# Mutating a nanobody against ribonuclease VapC

The surface this nanobody covers on the bacterial ribonuclease VapC is a patch of helices and loops, where hydrophobic side chains lie among charged groups and exposed backbone.

Target sequence: MPWLLDTNVLSELRRPRPDPRVIAFVSSCPLDELYVSTVVFAEIRFGIALVQDAALRADLNAWLENTIRPMFTGRVLDMTEDVMLRWRLLIEEGRKVGRTYSQPDLMIAATAHEHNLTLVTRNVRDFAELGLTLLNPWQ

Starting nanobody: QLQLVESGGGLVQAGGSMRLSCAASGTISKALVGWHRQAPGKQRELVAKIGRTRTYYDDSVKGRFTISRDNTKNTVYLQMNSLKVEDTAVYYCAAYVLLGGLRAYWGQGTQVTVSS

Predicted structure:
Amino acid sequence: MPWLLDTNVLSELRRPRPDPRVIAFVSSCPLDELYVSTVVFAEIRFGIALVQDAALRADLNAWLENTIRPMFTGRVLDMTEDVMLRWRLLIEEGRKVGRTYSQPDLMIAATAHEHNLTLVTRNVRDFAELGLTLLNPWQ
Amino acid sequence: QLQLVESGGGLVQAGGSMRLSCAASGTISKALVGWHRQAPGKQRELVAKIGRTRTYYDDSVKGRFTISRDNTKNTVYLQMNSLKVEDTAVYYCAAYVLLGGLRAYWGQGTQVTVSS
Repeated sequence: MPWLLDTNVLSELRRPRPDPRVIAFVSSCPLDELYVSTVVFAEIRFGIALVQDAALRADLNAWLENTIRPMFTGRVLDMTEDVMLRWRLLIEEGRKVGRTYSQPDLMIAATAHEHNLTLVTRNVRDFAELGLTLLNPWQ
Repeated sequence: QLQLVESGGGLVQAGGSMRLSCAASGTISKALVGWHRQAPGKQRELVAKIGRTRTYYDDSVKGRFTISRDNTKNTVYLQMNSLKVEDTAVYYCAAYVLLGGLRAYWGQGTQVTVSS
């Protein structure tokens, strides 16, 4: 089953000693069945741009350009018209349940919905009530 | 640490064929392995990638190039047919693996020159 990774999963996998539970999850699936959204790439680029330490910023950019982008080429999901319609519908569903969701979260959720993907995230509560299949590899 | 060594590059006339090899110092059966190329003055681009369940080809090479792997030899191949002058580049092998985190390992590259 293909999986859509949230930003926090990719960030964990960069750490020198990632949580063993996250490693166990990723080891259990083929690397070529992991997907990311352009929203996640934008969040990563934004975070790197805020890093003050030039050496760390260079390391993070190298990780993005030499590891993540090449690994995920062909498996980066865009905000197409259909995904944007799904996103708009999810805004209405959130309003109905009285939940406040961030716009990046709704865009990621819309991507998972439109492509029939399980969303892999530490923050399952941030996506509650959106009708997604969720997986928290930290549990 | 995984080491990758490319071979098979050289000079070939347009329309010709060439096969590149990427020999790994360890097992790559669970890795994603890709061939990238970088022409002078251009950014490095992914040409083809092979995983456990899928292959990927850039549109510019689809139908002409074939990526394959032999896990018993820890080797990945790129068969290049119907070569064009625009295929001229340094070709790099890269392996993306889970080794205590997500890691990428790169070879030194092999030159492919396609003459008209």

Every structure and outcome here reflects a computed view of the interface, with nothing measured at the bench. Numbering runs sequentially along each chain rather than following an antibody scheme. Each mutant is built on the baseline, the best design so far.

Mutant 1. Problem: Does binding go down with Y56L and L102K? Tyr56 in the binder's CDR2 loop rests on target Thr73 and Gly74; Leu102 in CDR3 touches target Thr67 and Met71 and shares a backbone hydrogen bond with Leu13. Solution: Yes, predicted binding falls sharply. No reliable pose emerges, so contacts cannot explain why.

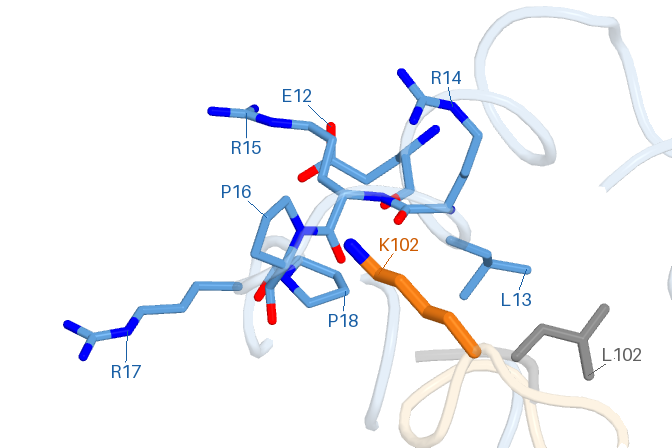
L102K is overlaid on the baseline pose, with the old side chain gray, the new one orange and target residues Glu12 through Pro18 blue. Throughout, dashed lines are the polar contacts of just the one model drawn; a bond that most other predictions lack is treated as absent in the text.

Mutant 2. Problem: Do G51N and T53Y gain affinity? In CDR2, Gly51 grazes target Asp32, while Thr53 hydrogen-bonds to it and touches target Pro30. Solution: No, predicted affinity drops steeply. The nanobody finds no convincing placement, perhaps because the larger residues crowd this turn.

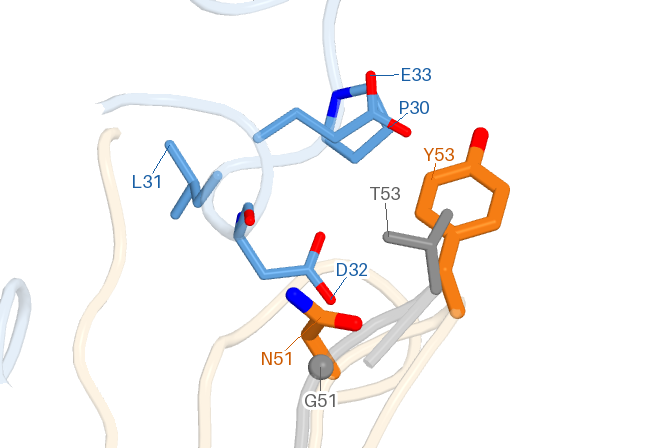
G51N and T53Y are overlaid on the baseline pose beside target Pro30 through Glu33.

Mutant 3. Problem: How does K49V with L102W compare with the baseline? Binder Lys49, in CDR2, hydrogen-bonds to the target backbone at Pro70, Met71 and Thr73; binder Leu102 lies against target Thr67 and Met71. Solution: It probably underperforms by far. The tryptophan reaches hydrophobic target residues including Leu10, Ile68 and Phe72, but valine cannot make lysine's hydrogen bonds. Either mutation could be responsible.

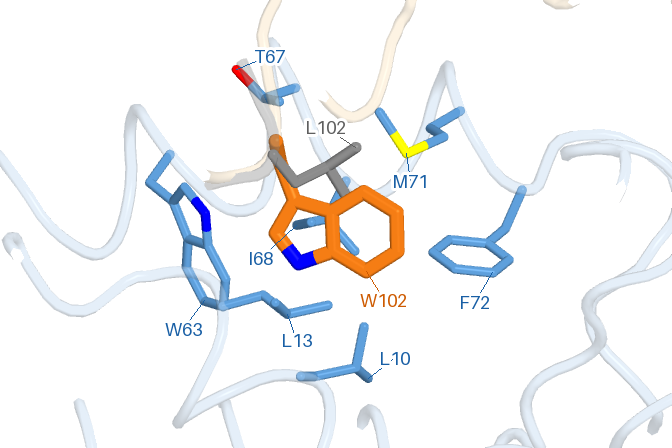
L102W is shown with target Leu10, Leu13, Ile68, Met71 and Phe72.

Mutant 4. Problem: Is K30R a gain, a loss or neutral for binding? Lys30 in CDR1 only brushes target Leu31. Solution: Neutral, by prediction, so it is not kept. Arginine hydrogen-bonds to the backbone of target Ser27, while binder Trp106 loses its bond to target Asn66, possibly an even trade.

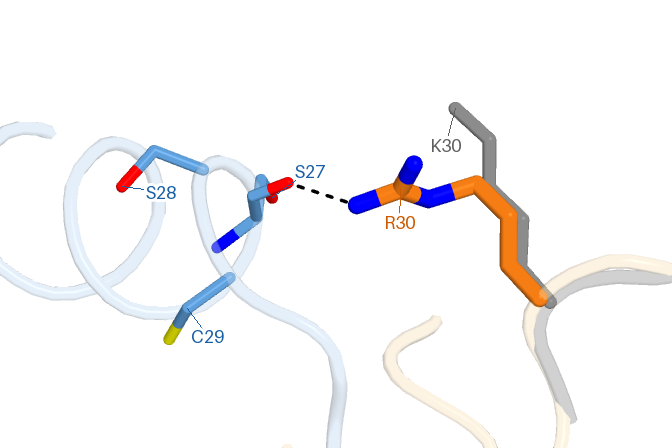
K30R appears beside target Ser27, Ser28 and Cys29.

Mutant 5. Problem: What do Y56E and L102V do to complex formation? They replace the ring on target Thr73 and Gly74 and the leucine on target Thr67 and Met71. Solution: It is predicted to be strongly disfavoured. No dependable pose remains, and reduced packing at both sites is only a guess at the cause.

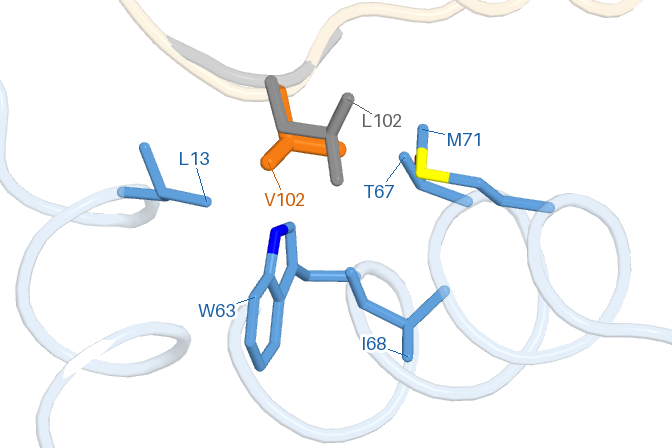
L102V is drawn with target Leu13, Trp63, Thr67, Ile68 and Met71.

Mutant 6. Problem: Does binding weaken with Y56R and R103P? Binder Tyr56 covers target Thr73 and Gly74, and Arg103 in CDR3 skims target Leu13 through Pro16 and Thr67. Solution: Yes, modelled binding weakens greatly. The pose becomes uncertain; losing the ring or constraining CDR3 with proline might be why.

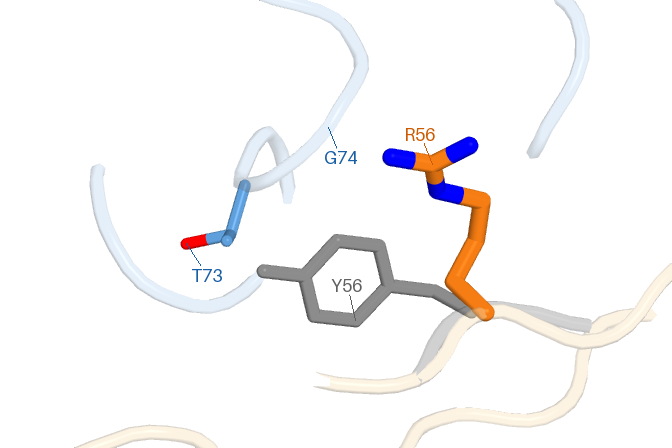
Y56R is overlaid on the baseline pose near target Thr73 and Gly74.

Mutant 7. Problem: Do L32Y and Y56A raise affinity? Leu32 in CDR1 nestles against target Leu31, Asp32 and Met71, and binder Tyr56 against target Thr73 and Gly74. Solution: No, expected affinity is much lower. The new tyrosine hydrogen-bonds to target Asp32 but leaves Met71, alanine makes no lasting contact, and binder Lys49 loses its bonds to target Pro70 and Met71. Both mutations may contribute.

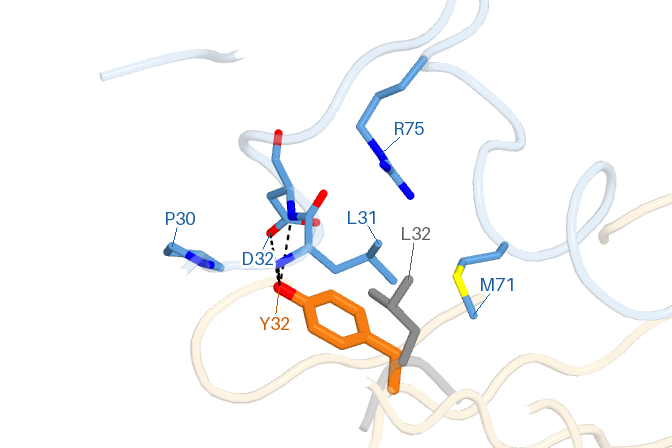
L32Y is shown with target Pro30, Leu31, Asp32, Met71 and Arg75.

Mutant 8. Problem: How does Y56S, which removes the ring from target Thr73 and Gly74, measure up alone? Solution: It probably falls far below the baseline. Serine holds no steady contact, and binder Trp106 loses its bond to target Asn66. This suggests that the ring's packing matters, consistent with every earlier replacement here.

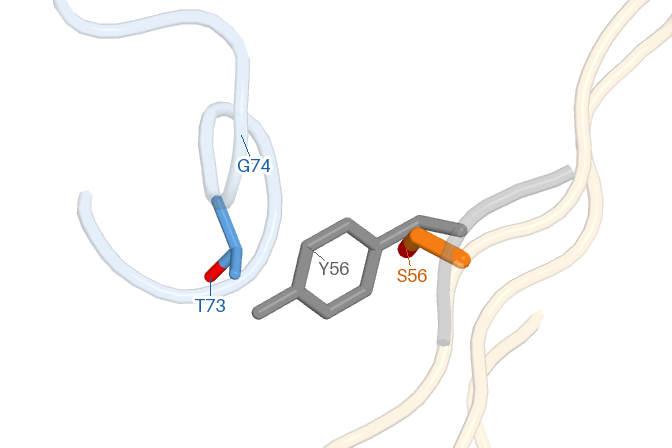
Y56S appears with target Thr73 and Gly74.

Mutant 9. Problem: Is L32R a gain, a loss or neutral? The leucine contacts target Leu31, Asp32 and Met71. Solution: A large predicted loss. Arginine hydrogen-bonds to the target backbone at Val26 and Cys29, but the pose shifts and binder Arg52 lets go of target Pro30 and Asp32. A long, charged side chain seems to fit only by displacing its neighbours.

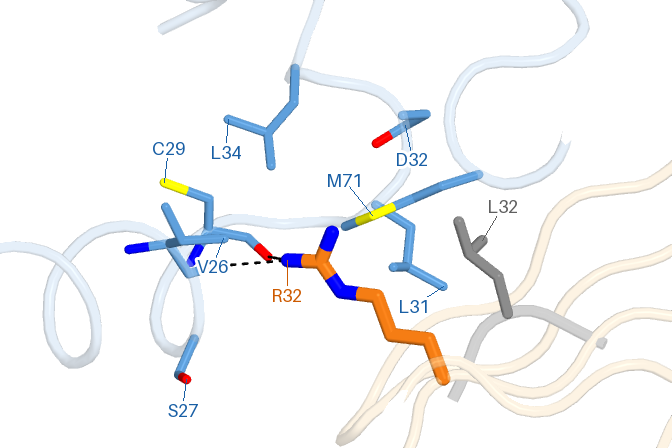
L32R is drawn with target Val26, Cys29, Leu31, Asp32 and Met71.

Mutant 10. Problem: How does G101W affect complex formation? Gly101 in CDR3 lightly touches target Leu13, Pro18 and Ile23. Solution: The complex is predicted to be much less favoured. Tryptophan leans on target Pro18, and binder Trp106 loses its hydrogen bond. The loop may need glycine's small size or flexibility.

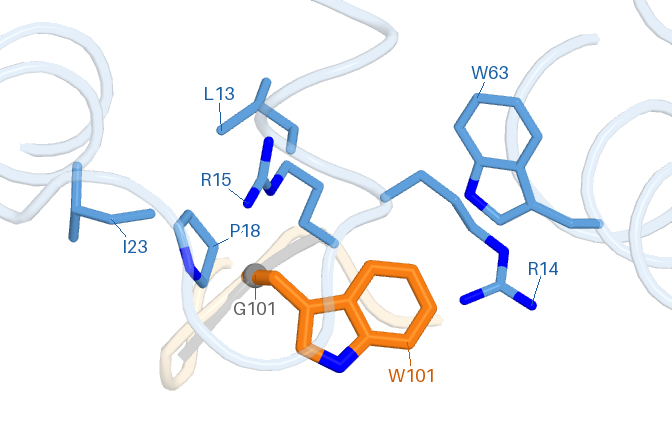
G101W is shown with target Leu13, Pro18, Ile23 and Trp63.

Mutant 11. Problem: Does binding drop after A104L? Ala104 in CDR3 sits against target Thr67. Solution: Yes, computed binding drops a long way. Leucine only grazes target Asn66 and Thr67, while binder Leu98 loses target Ile23 and binder Leu102 loses its backbone bond to target Leu13. The extra bulk plausibly unseats CDR3.

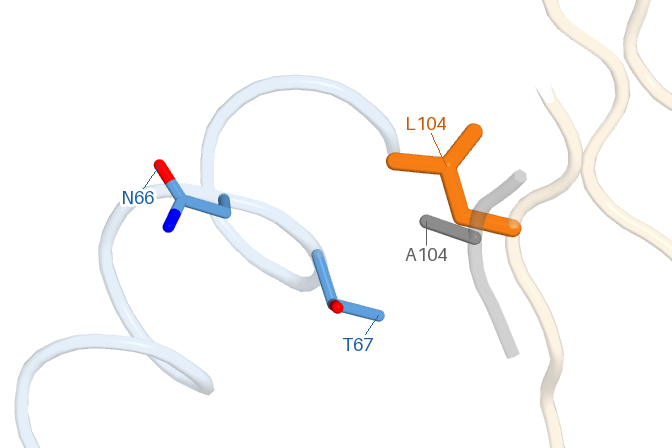
A104L appears beside target Asn66 and Thr67.

Mutant 12. Problem: Is L102V alone a gain-of-affinity mutation? The leucine meets target Thr67 and Met71 and bonds to the Leu13 backbone. Solution: No, it greatly reduces predicted affinity. Valine touches all of these plus target Ile68, but the backbone bond disappears and binder Leu98 slips off target Ile23 and Ser27. Branching close to the backbone may distort the loop.

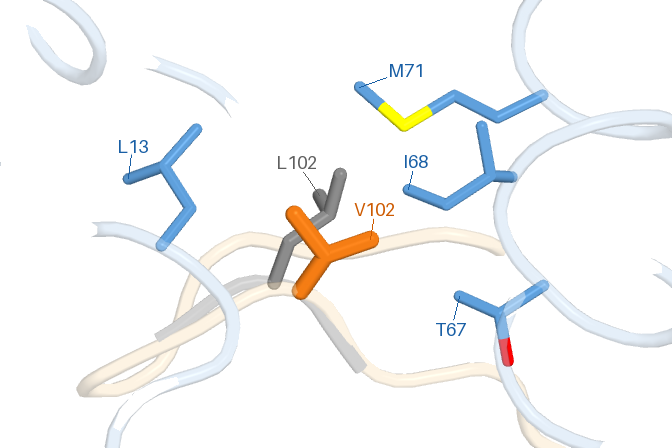
L102V is shown among target Leu13, Thr67, Ile68 and Met71.

Mutant 13. Problem: How does T53S with G100R compare with the baseline? Binder Thr53 contacts target Pro30 and Asp32; Gly100 in CDR3 skims target Arg15, Pro16, Pro18 and Ile23. Solution: It probably underperforms. Serine keeps the hydrogen bonds to target Asp32 but loses Pro30, and arginine lands near target Arg17. Lost packing, charge repulsion or both could account for it.

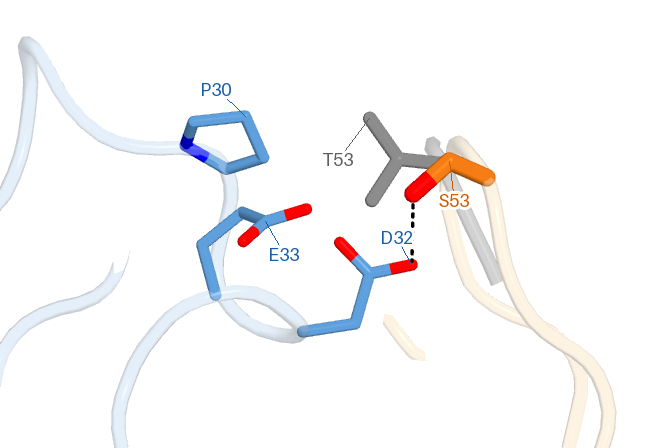
T53S is drawn with target Pro30, Asp32 and Glu33.

Mutant 14. Problem: Does G100Y count as a gain, a loss or neutral? The glycine makes only glancing contact around target Pro16 and Pro18. Solution: A predicted loss. Tyrosine also does little more than brush the target, so the contacts offer no clear explanation.

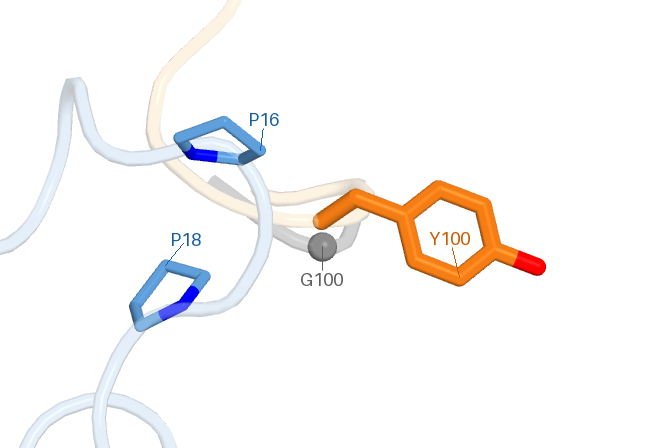
G100Y appears with target Pro16 and Pro18.

Mutant 15. Problem: What happens to complex formation with G101V? The glycine grazes target Leu13, Pro18 and Ile23. Solution: It is predicted to be disfavoured. Like tryptophan, valine rests on target Pro18 while binder Trp106 loses its bond. The milder penalty fits a position with little room to spare.

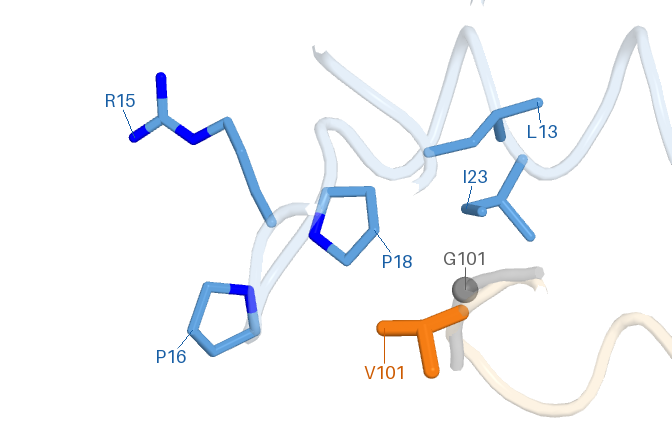
G101V is shown with target Leu13, Arg15, Pro16, Pro18 and Ile23.

Mutant 16. Problem: Does binding go down with L32Q and R54Q? Binder Leu32 touches target Leu31, Asp32 and Met71; Arg54 in CDR2 hydrogen-bonds to target Asp32 and Tyr35. Solution: No, predicted binding stays about level, and the baseline is unchanged. Binder Gln54 gives up those bonds, but binder Gln32 bonds to target Arg75 and binder Arg52 forms a salt bridge with target Glu33, perhaps compensating.

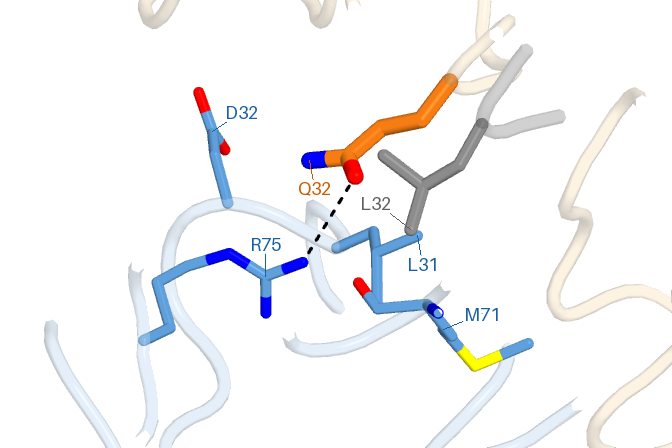
L32Q is drawn with target Leu31, Asp32, Met71 and Arg75.

Mutant 17. Problem: Do R52E and T53R raise affinity? In CDR2, Arg52 and Thr53 both touch target Pro30 and hydrogen-bond to Asp32. Solution: Yes, predicted affinity improves, and both mutations enter the baseline. The backbone bonds persist, binder Arg53 forms a salt bridge with target Glu33, and binder Arg103 gains bonds to the target backbone at Leu13 and Arg15. Position 53 may present a positive charge to this acidic loop better, though neither mutation is tested alone.

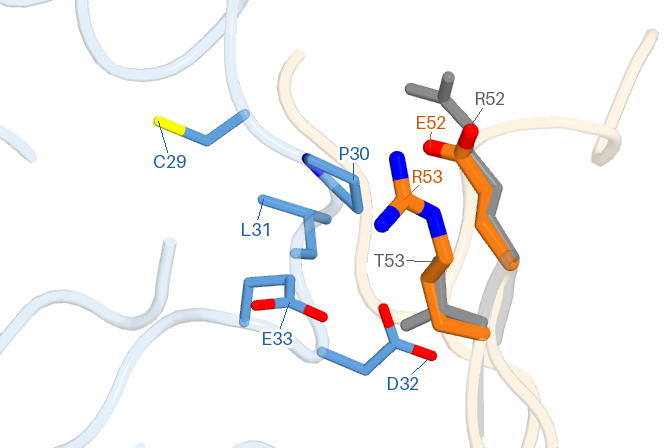
R52E and T53R appear beside target Cys29 through Glu33.

Mutant 18. Problem: How does L32I compare with this new baseline? The leucine still lies against target Leu31, Asp32 and Met71. Solution: It probably outperforms it, and is kept. Isoleucine has the same partners, and binder Lys49 adds packing against target Thr73. A subtly better hydrophobic fit is plausible, although the contacts reveal little.

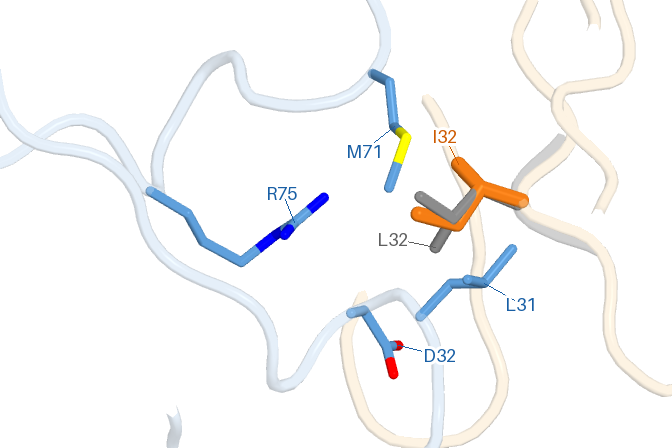
L32I is shown with target Leu31, Asp32, Met71 and Arg75.

The best design combines L32I, R52E and T53R, and is predicted to bind far better than the starting nanobody.

Final sequence: QLQLVESGGGLVQAGGSMRLSCAASGTISKAIVGWHRQAPGKQRELVAKIGERRTYYDDSVKGRFTISRDNTKNTVYLQMNSLKVEDTAVYYCAAYVLLGGLRAYWGQGTQVTVSS

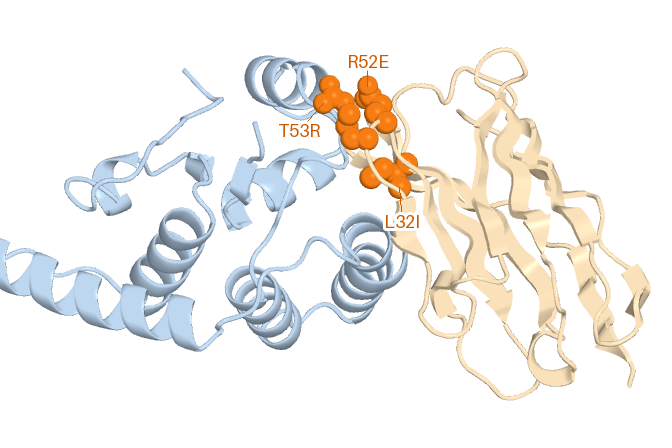
The whole complex shows the target in pale blue and the binder in pale orange, with L32I, R52E and T53R as orange spheres.

So what does VapC want from a binder? Along the target's Pro30 to Glu33 loop, the predictions favour isoleucine at binder position 32 and arginine at 53, accompanied by glutamate at 52. Along target Pro70 to Gly74, they favour the aromatic ring of binder Tyr56 and, less certainly, the hydrogen-bonding tip of binder Lys49.

In CDR3, they favour leucine at 102, a small alanine at 104 and glycines at 100 and 101. They argue against enlarging those small residues, replacing binder Tyr56 or putting arginine at binder position 32, even when the change brings a new contact.